# Side-chain edits at a nanobody interface with a Pichia GSKIP domain-containing protein

Target, the GSKIP domain-containing protein from Pichia: MSEVFCLKEYQFIVDNYTKLKYLEPLITKIELVKSDHSSSHLKVTWIEQVSERVFVDHEGWYVNPSEKYPTFEALAMKRSGGYHVKWGEALTERLNELDQLESD

Starting nanobody: QVQLQESGGGLVQAGGSLRLSCAASEHISSSAYTGWFRQAPGKEREFVAAIYLSDGSTYYADSVKGRFTISRDNAKRTQYLQMSSLKPEDTAVYYCAAIELRRGTIFFIRAVYWGQGTQVTVSS

Predicted structure:
Amino acid sequence: MSEVFCLKEYQFIVDNYTKLKYLEPLITKIELVKSDHSSSHLKVTWIEQVSERVFVDHEGWYVNPSEKYPTFEALAMKRSGGYHVKWGEALTERLNELDQLESD
Amino acid sequence: QVQLQESGGGLVQAGGSLRLSCAASEHISSSAYTGWFRQAPGKEREFVAAIYLSDGSTYYADSVKGRFTISRDNAKRTQYLQMSSLKPEDTAVYYCAAIELRRGTIFFIRAVYWGQGTQVTVSS
């Protein structure tokens, strides 16, 4: 997977969790860490106040390369109990948002 | 247009069990969540459980974790919610939902389909 593609995936995740109201409560902090000479990654601080380096490649998203997930959401649910608990609330809020746009 | 049909609701005593079913009228993309929401009188609709069709991952609200199990039968285009150790607080109308995604994230929802609801009443 090219570095450009990985950086686009990382930036997309950062934008979602820093700009969308229904996703902001799921993660304490998220940053793209760019590197000239090694793999870029996300630095993710979970609700539990623990920070981890998160990577993406052609097999998926991971903290531990022996355990990869098809989506960032799937990874986050395994890494953060607080994310898992709040995910249903975020989905509900997103669905309510969509209902409001259509009902107008 | 996908149509969802719930079944299996009813009256049950506290501590009892029920199994809800949700049948889809046609194929749902594997990039989708299917699951259940519930709404009790005077309360907002709340998330209960979901399963991601691509990988079978399951997700539960804290209030039902350990008591409810979501599963699916792809051949029948049907998902199930097995409810055990039911409490009066579980009394609600239960709605089946299918949420199709473009990129495997709830940020990019392509379509949402709802069932009409099935009543679950748990008596003490």

The site is mostly helical, comprising target F12, N16, Y22 and L23, a patch around E73, and a stretch from H84 to D99. The nanobody meets it mainly through CDR3 and the framework. Numbering is sequential along each chain rather than by an antibody scheme.

All structures are computed, and every effect comes from rating a predicted interface, not from measurement. Each variant edits the nanobody and is compared with the template, the best design up to that point.

## The middle of CDR3

The first variant is Y33R/I106A. Y33 in CDR1 hydrogen-bonds to target E73 and rests against W87, while I106 in CDR3 binds E73 through its backbone and lies on W87, A90 and L91. Predicted binding is sharply reduced. The model cannot place this variant reliably, so its contacts are unknown, but stripping two hydrophobic partners from target W87 is a plausible cause.

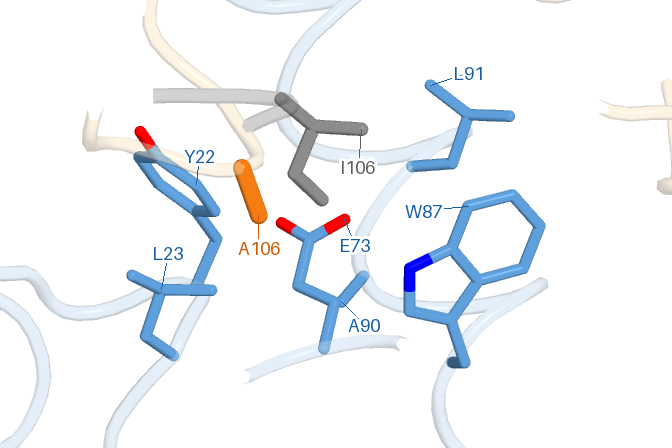
I106A overlaid on the earlier pose near target E73, W87, A90 and L91, with the old side chain gray, the new one orange and target residues blue. Here and below, any dashes link polar atoms that lie close in one sampled model; the description keeps to bonds found in a majority of the models.

In D55P/F107L, the CDR2 aspartate only grazes target P70, whereas F107 lies against F12 and N16 and makes a backbone hydrogen bond to R94. The variant ranks worse. P55 has no lasting contact, and L107 sits among target N16, L20, Y22 and L23, without the R94 bond. Either edit could be responsible.

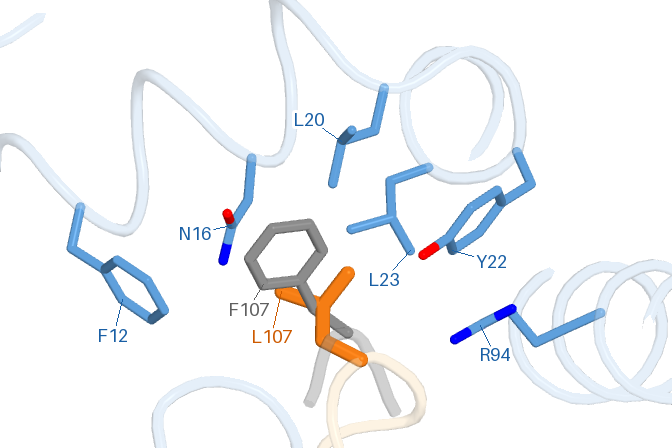
F107L with target F12, N16, L20, Y22, L23 and R94.

F107L is then made alone, on the same contacts with target F12, N16 and R94. Predicted binding is improved, and this becomes the template. Leucine keeps all three contacts while a few others lapse elsewhere, so the contacts do not explain the gain. The comparison does implicate D55P in the preceding loss.

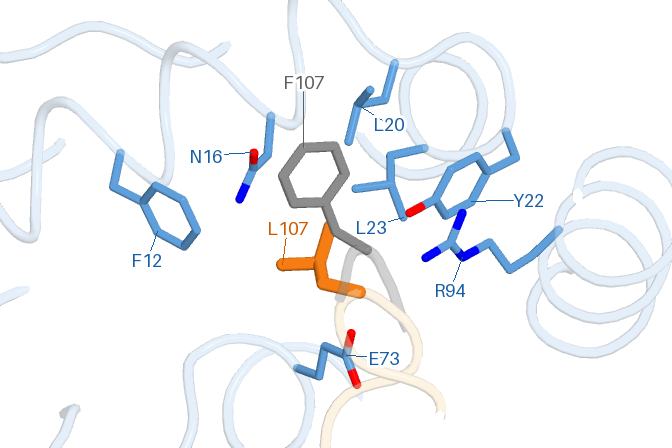
F107L near target F12, N16, Y22 and R94.

## CDR3 between target E73 and L98

T105L/I109A replaces a threonine hydrogen-bonded to target E73 and an isoleucine resting on L98. The modelled interface deteriorates badly. L105 meets target F12 and E73 without the hydrogen bond, and A109 only brushes R94, L95 and L98. Both sides of the loop may have lost support.

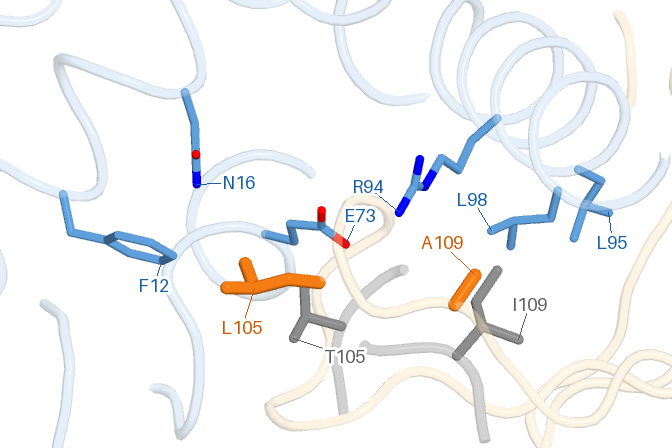
T105L and I109A with target F12, E73, R94, L95 and L98.

T105L alone removes the hydroxyl from beside target E73. The predicted loss is large. Leucine scarcely reaches target T71 and E73, and the neighbouring I106 loses its backbone bonds to E73 and R94. In this pose, threonine probably helps position the loop.

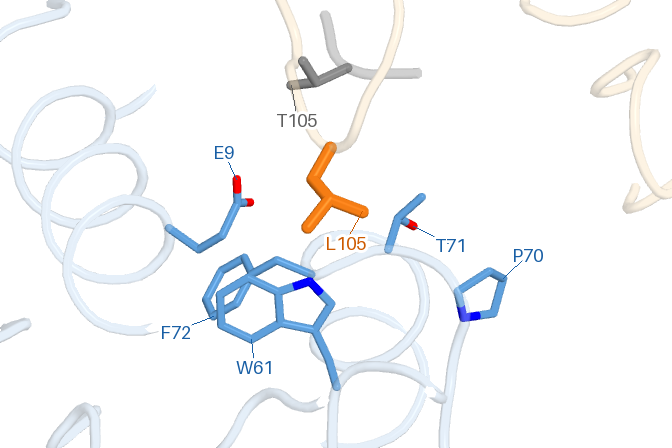
T105L near target P70, T71 and F72, with the old binder overlaid on the new pose.

I109A alone shortens the side chain lying on target L98. It underperforms heavily in silico. Alanine makes only glancing contact with target R94 and L98, suggesting that the loop, as arranged here, cannot close the gap.

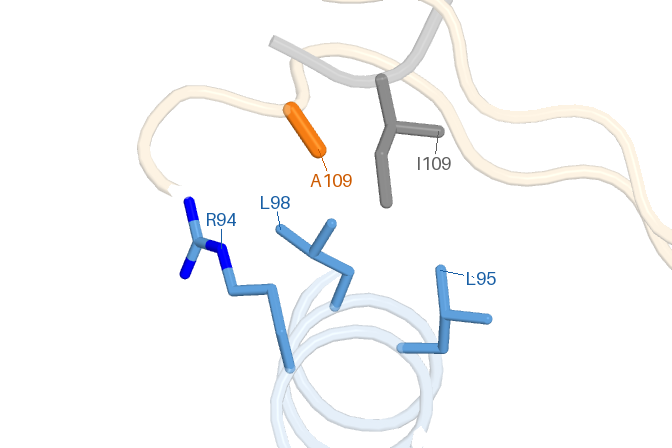
I109A beside target R94, L95 and L98.

T105S/L107F removes a methyl group from the residue bonded to target E73 and restores phenylalanine where leucine contacts F12, N16 and R94. The variant ranks far worse. S105 hardly touches target E73, F107 moves to Y22, and I106 loses its R94 bond. A hydroxyl alone may not hold the loop, although the two effects cannot be separated.

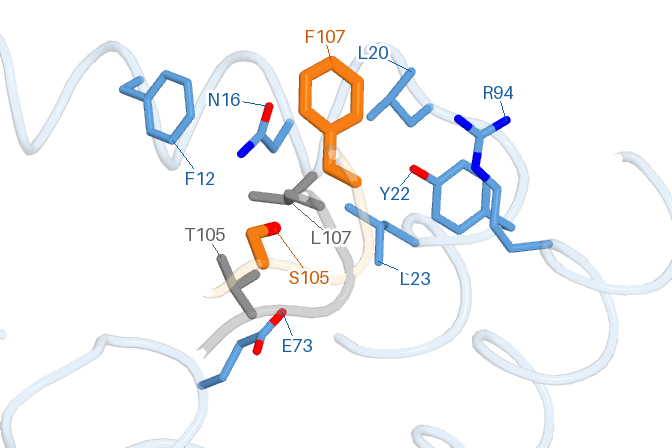
T105S and L107F with target F12, N16, Y22, E73 and R94.

L107F/F108N changes both CDR3 residues lying against target F12. Predicted binding is reduced. F107 turns to target Y22 and L23, and N108 retains only a trace of the F12 contact. A small polar amide is probably a poor partner for that ring, though the reversion at 107 may contribute.

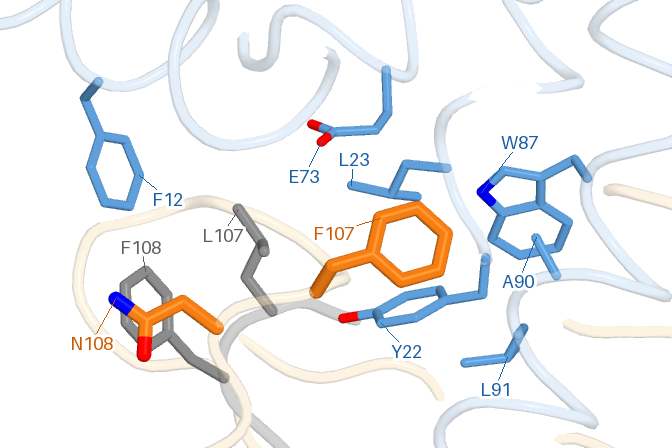
L107F and F108N near target F12, Y22, L23 and W87.

## Around target W87

Y33F/I106F edits two neighbours of target W87. In the template, Y33 both touches and hydrogen-bonds to it, while I106 contacts Y22, W87 and L91, with backbone bonds to E73 and R94. The result is a predicted loss. F33 keeps the ring contact without the bond, and F106 adds target L23 and A90 but loses the E73 bond. Broader packing apparently fails to repay the lost polar contacts.

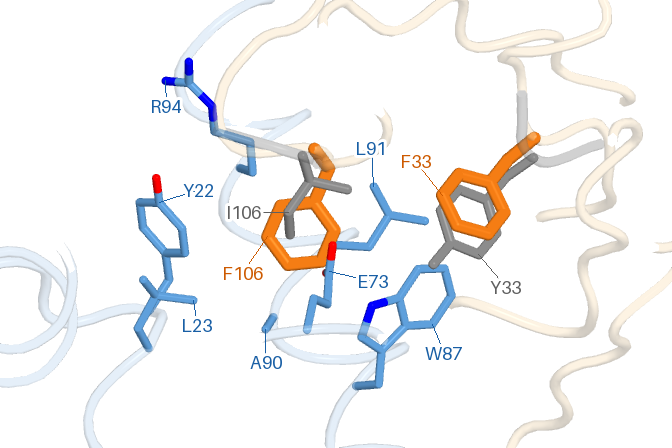
Y33F and I106F with target Y22, L23, E73, W87, A90 and L91.

Y59L/R103K alters a CDR2 tyrosine spanning target M77, H84 and W87, and a CDR3 arginine that skims T71. The modelled interface deteriorates greatly. L59 no longer reaches target M77, K103 has no persistent partner, and I106 loses its E73 bond. A broad aromatic ring may suit this patch better than leucine, but R103K could share the blame.

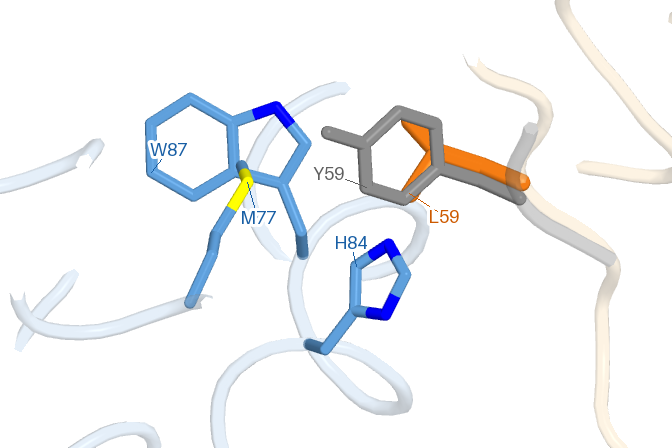
Y59L against target M77, H84 and W87.

Y59V/G104T replaces the same tyrosine, together with a glycine in marginal contact with target T71 and E73. It ranks far worse. V59 still touches all three of the tyrosine's partners and T104 meets target T71, so the contacts offer little explanation. Valine may cover less surface, or the loop may need glycine's flexibility.

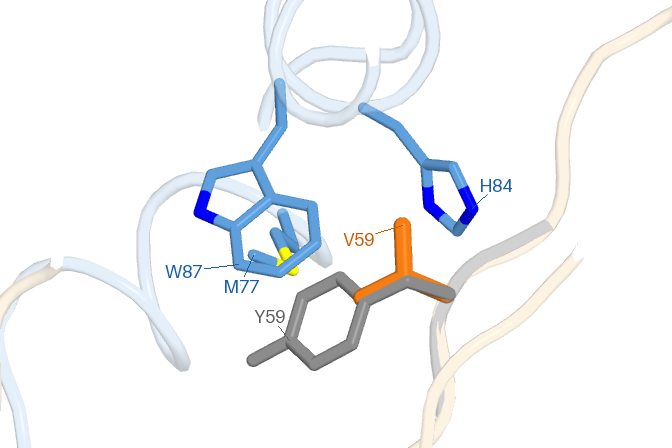
Y59V with target M77, H84 and W87, the old binder overlaid on the new pose.

## The helix around target L98

I109F puts a ring in place of the isoleucine on target L98. Predicted binding falls steeply. Phenylalanine reaches target L91, R94, L95 and L98, so more contacts are not enough. Its bulk may interfere with the seating of the loop.

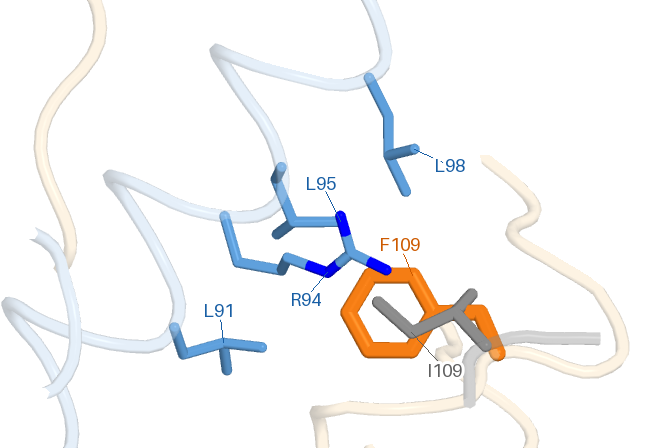
I109F among target L91, R94, L95 and L98.

L107F/I109L changes the leucine at target F12, N16 and R94, and moves the branch point of the side chain on L98. The variant underperforms in silico. F107 keeps those contacts and adds target L20, Y22 and L23, while L109 touches R94 and L98. The contacts give no clear cause, and the reversion at 107 might account for the loss.

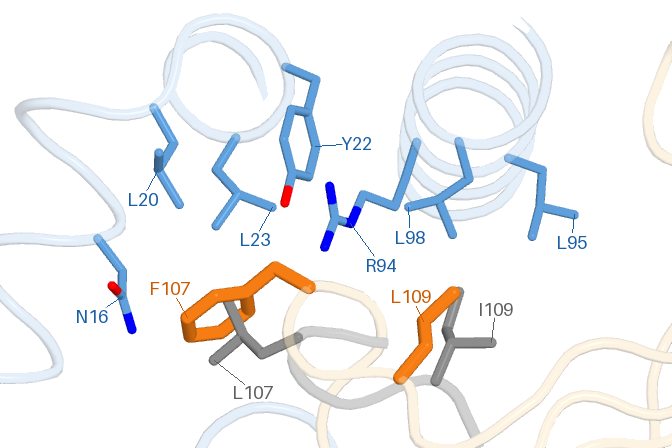
L107F and I109L with target N16, L20, Y22, L23, R94 and L98.

R102Y/I109A pairs an edit at a CDR3 arginine lacking any stable target contact with truncation of the isoleucine on target L98. The modelled interface improves, and both edits enter the template. Y102 has no regular partner either, but A109 now sits against target L98, as does the nanobody's V112. Since I109A alone gives a large predicted loss, R102Y makes the difference, perhaps by reshaping the loop so that alanine lies closer to the helix.

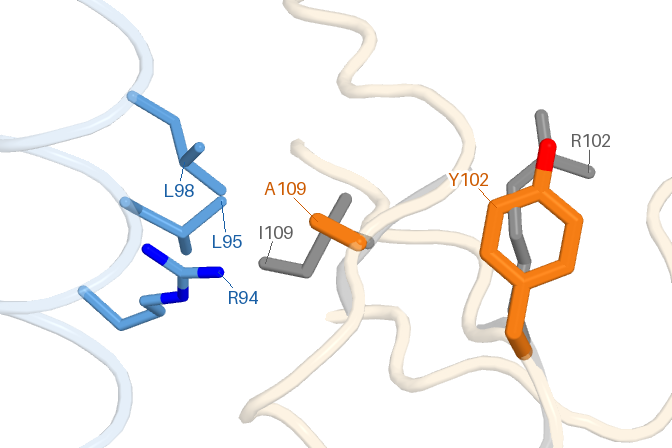
R102Y and I109A, with target R94, L95 and L98.

## CDR3 beside target T71 and Y22

L101A/T105L trims a CDR3 leucine with no consistent target contact and replaces the threonine bonded to target E73. This variant outperforms the template in silico and succeeds it. The pose shifts. A101 remains without a partner, L105 lies on target T71 and E73, and Y33 leaves W87 and L91, while framework F37 and F47 take up L91. The edits at 101, 102 and 109 probably allow a loop arrangement that accommodates L105, unlike the earlier template.

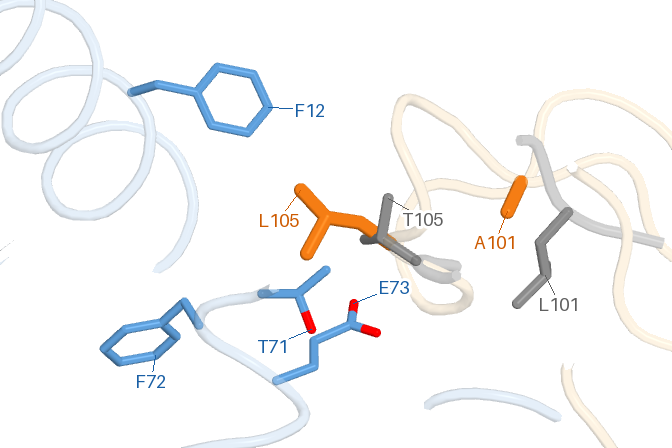
L101A and T105L, with target F12, T71, F72 and E73.

L107A/A109P acts on this shifted pose. L107 now nestles among target L23, E73, W87, A90 and L91, with backbone bonds to Y22 and E73, and the A109 backbone binds R94. A large predicted loss follows. A107 forms backbone bonds to target Y22 and R94 but loses the packing, and P109 touches R94 and L98 without a hydrogen bond. An emptied hydrophobic pocket and proline's constrained backbone are both plausible causes.

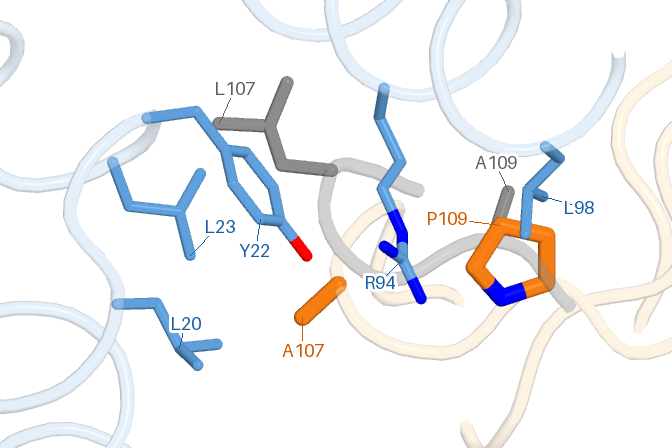
L107A and A109P near target Y22, L23, R94 and L98, with the old binder overlaid on the new pose.

## What the target asks of a binder

The best design carries L101A/R102Y/T105L/F107L/I109A. It ranks far better than the start, and its interface is predicted with confidence.

Final nanobody: QVQLQESGGGLVQAGGSLRLSCAASEHISSSAYTGWFRQAPGKEREFVAAIYLSDGSTYYADSVKGRFTISRDNAKRTQYLQMSSLKPEDTAVYYCAAIEAYRGLILFARAVYWGQGTQVTVSS

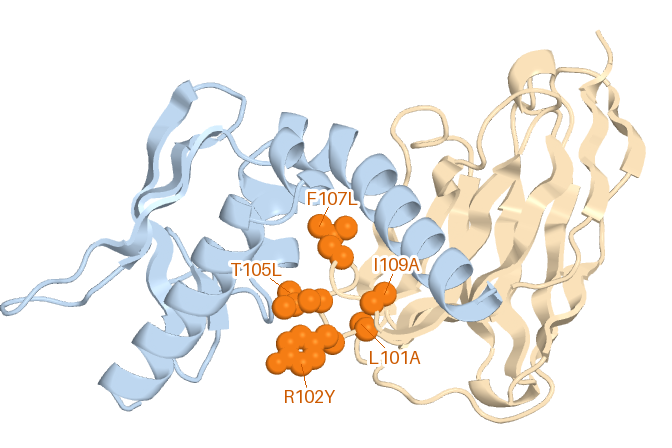
The final complex, with the target pale blue, the binder pale orange and side chains that differ from the start as orange spheres.

The predictions favor hydrophobic cover for target W87, L91 and L95. In the final model, framework F37, F47 and W114 supply it, along with aliphatic I99, I106, L107 and V112. They also favor aromatic side chains at nanobody 59, against target M77 and W87, and at 102 and 108, against F12. Backbone hydrogen bonds tie CDR3 to target Y22, E73 and R94. At the rim, nanobody R103 forms a salt bridge with target E9, and D62 and W114 hydrogen-bond to H84 and D99.

Positions 105 and 109 depend on context. The starting loop prefers threonine and isoleucine, whereas leucine and alanine are favored only alongside edits at 101 or 102. The predictions argue against phenylalanine at 107 or 109 and proline at 55. Less firmly, because the edits come in pairs, they disfavor shrinking 59, 106, 107 to alanine, or 108, and placing proline at 109. Extra contacts from bulkier side chains are no reliable guide to better predicted binding.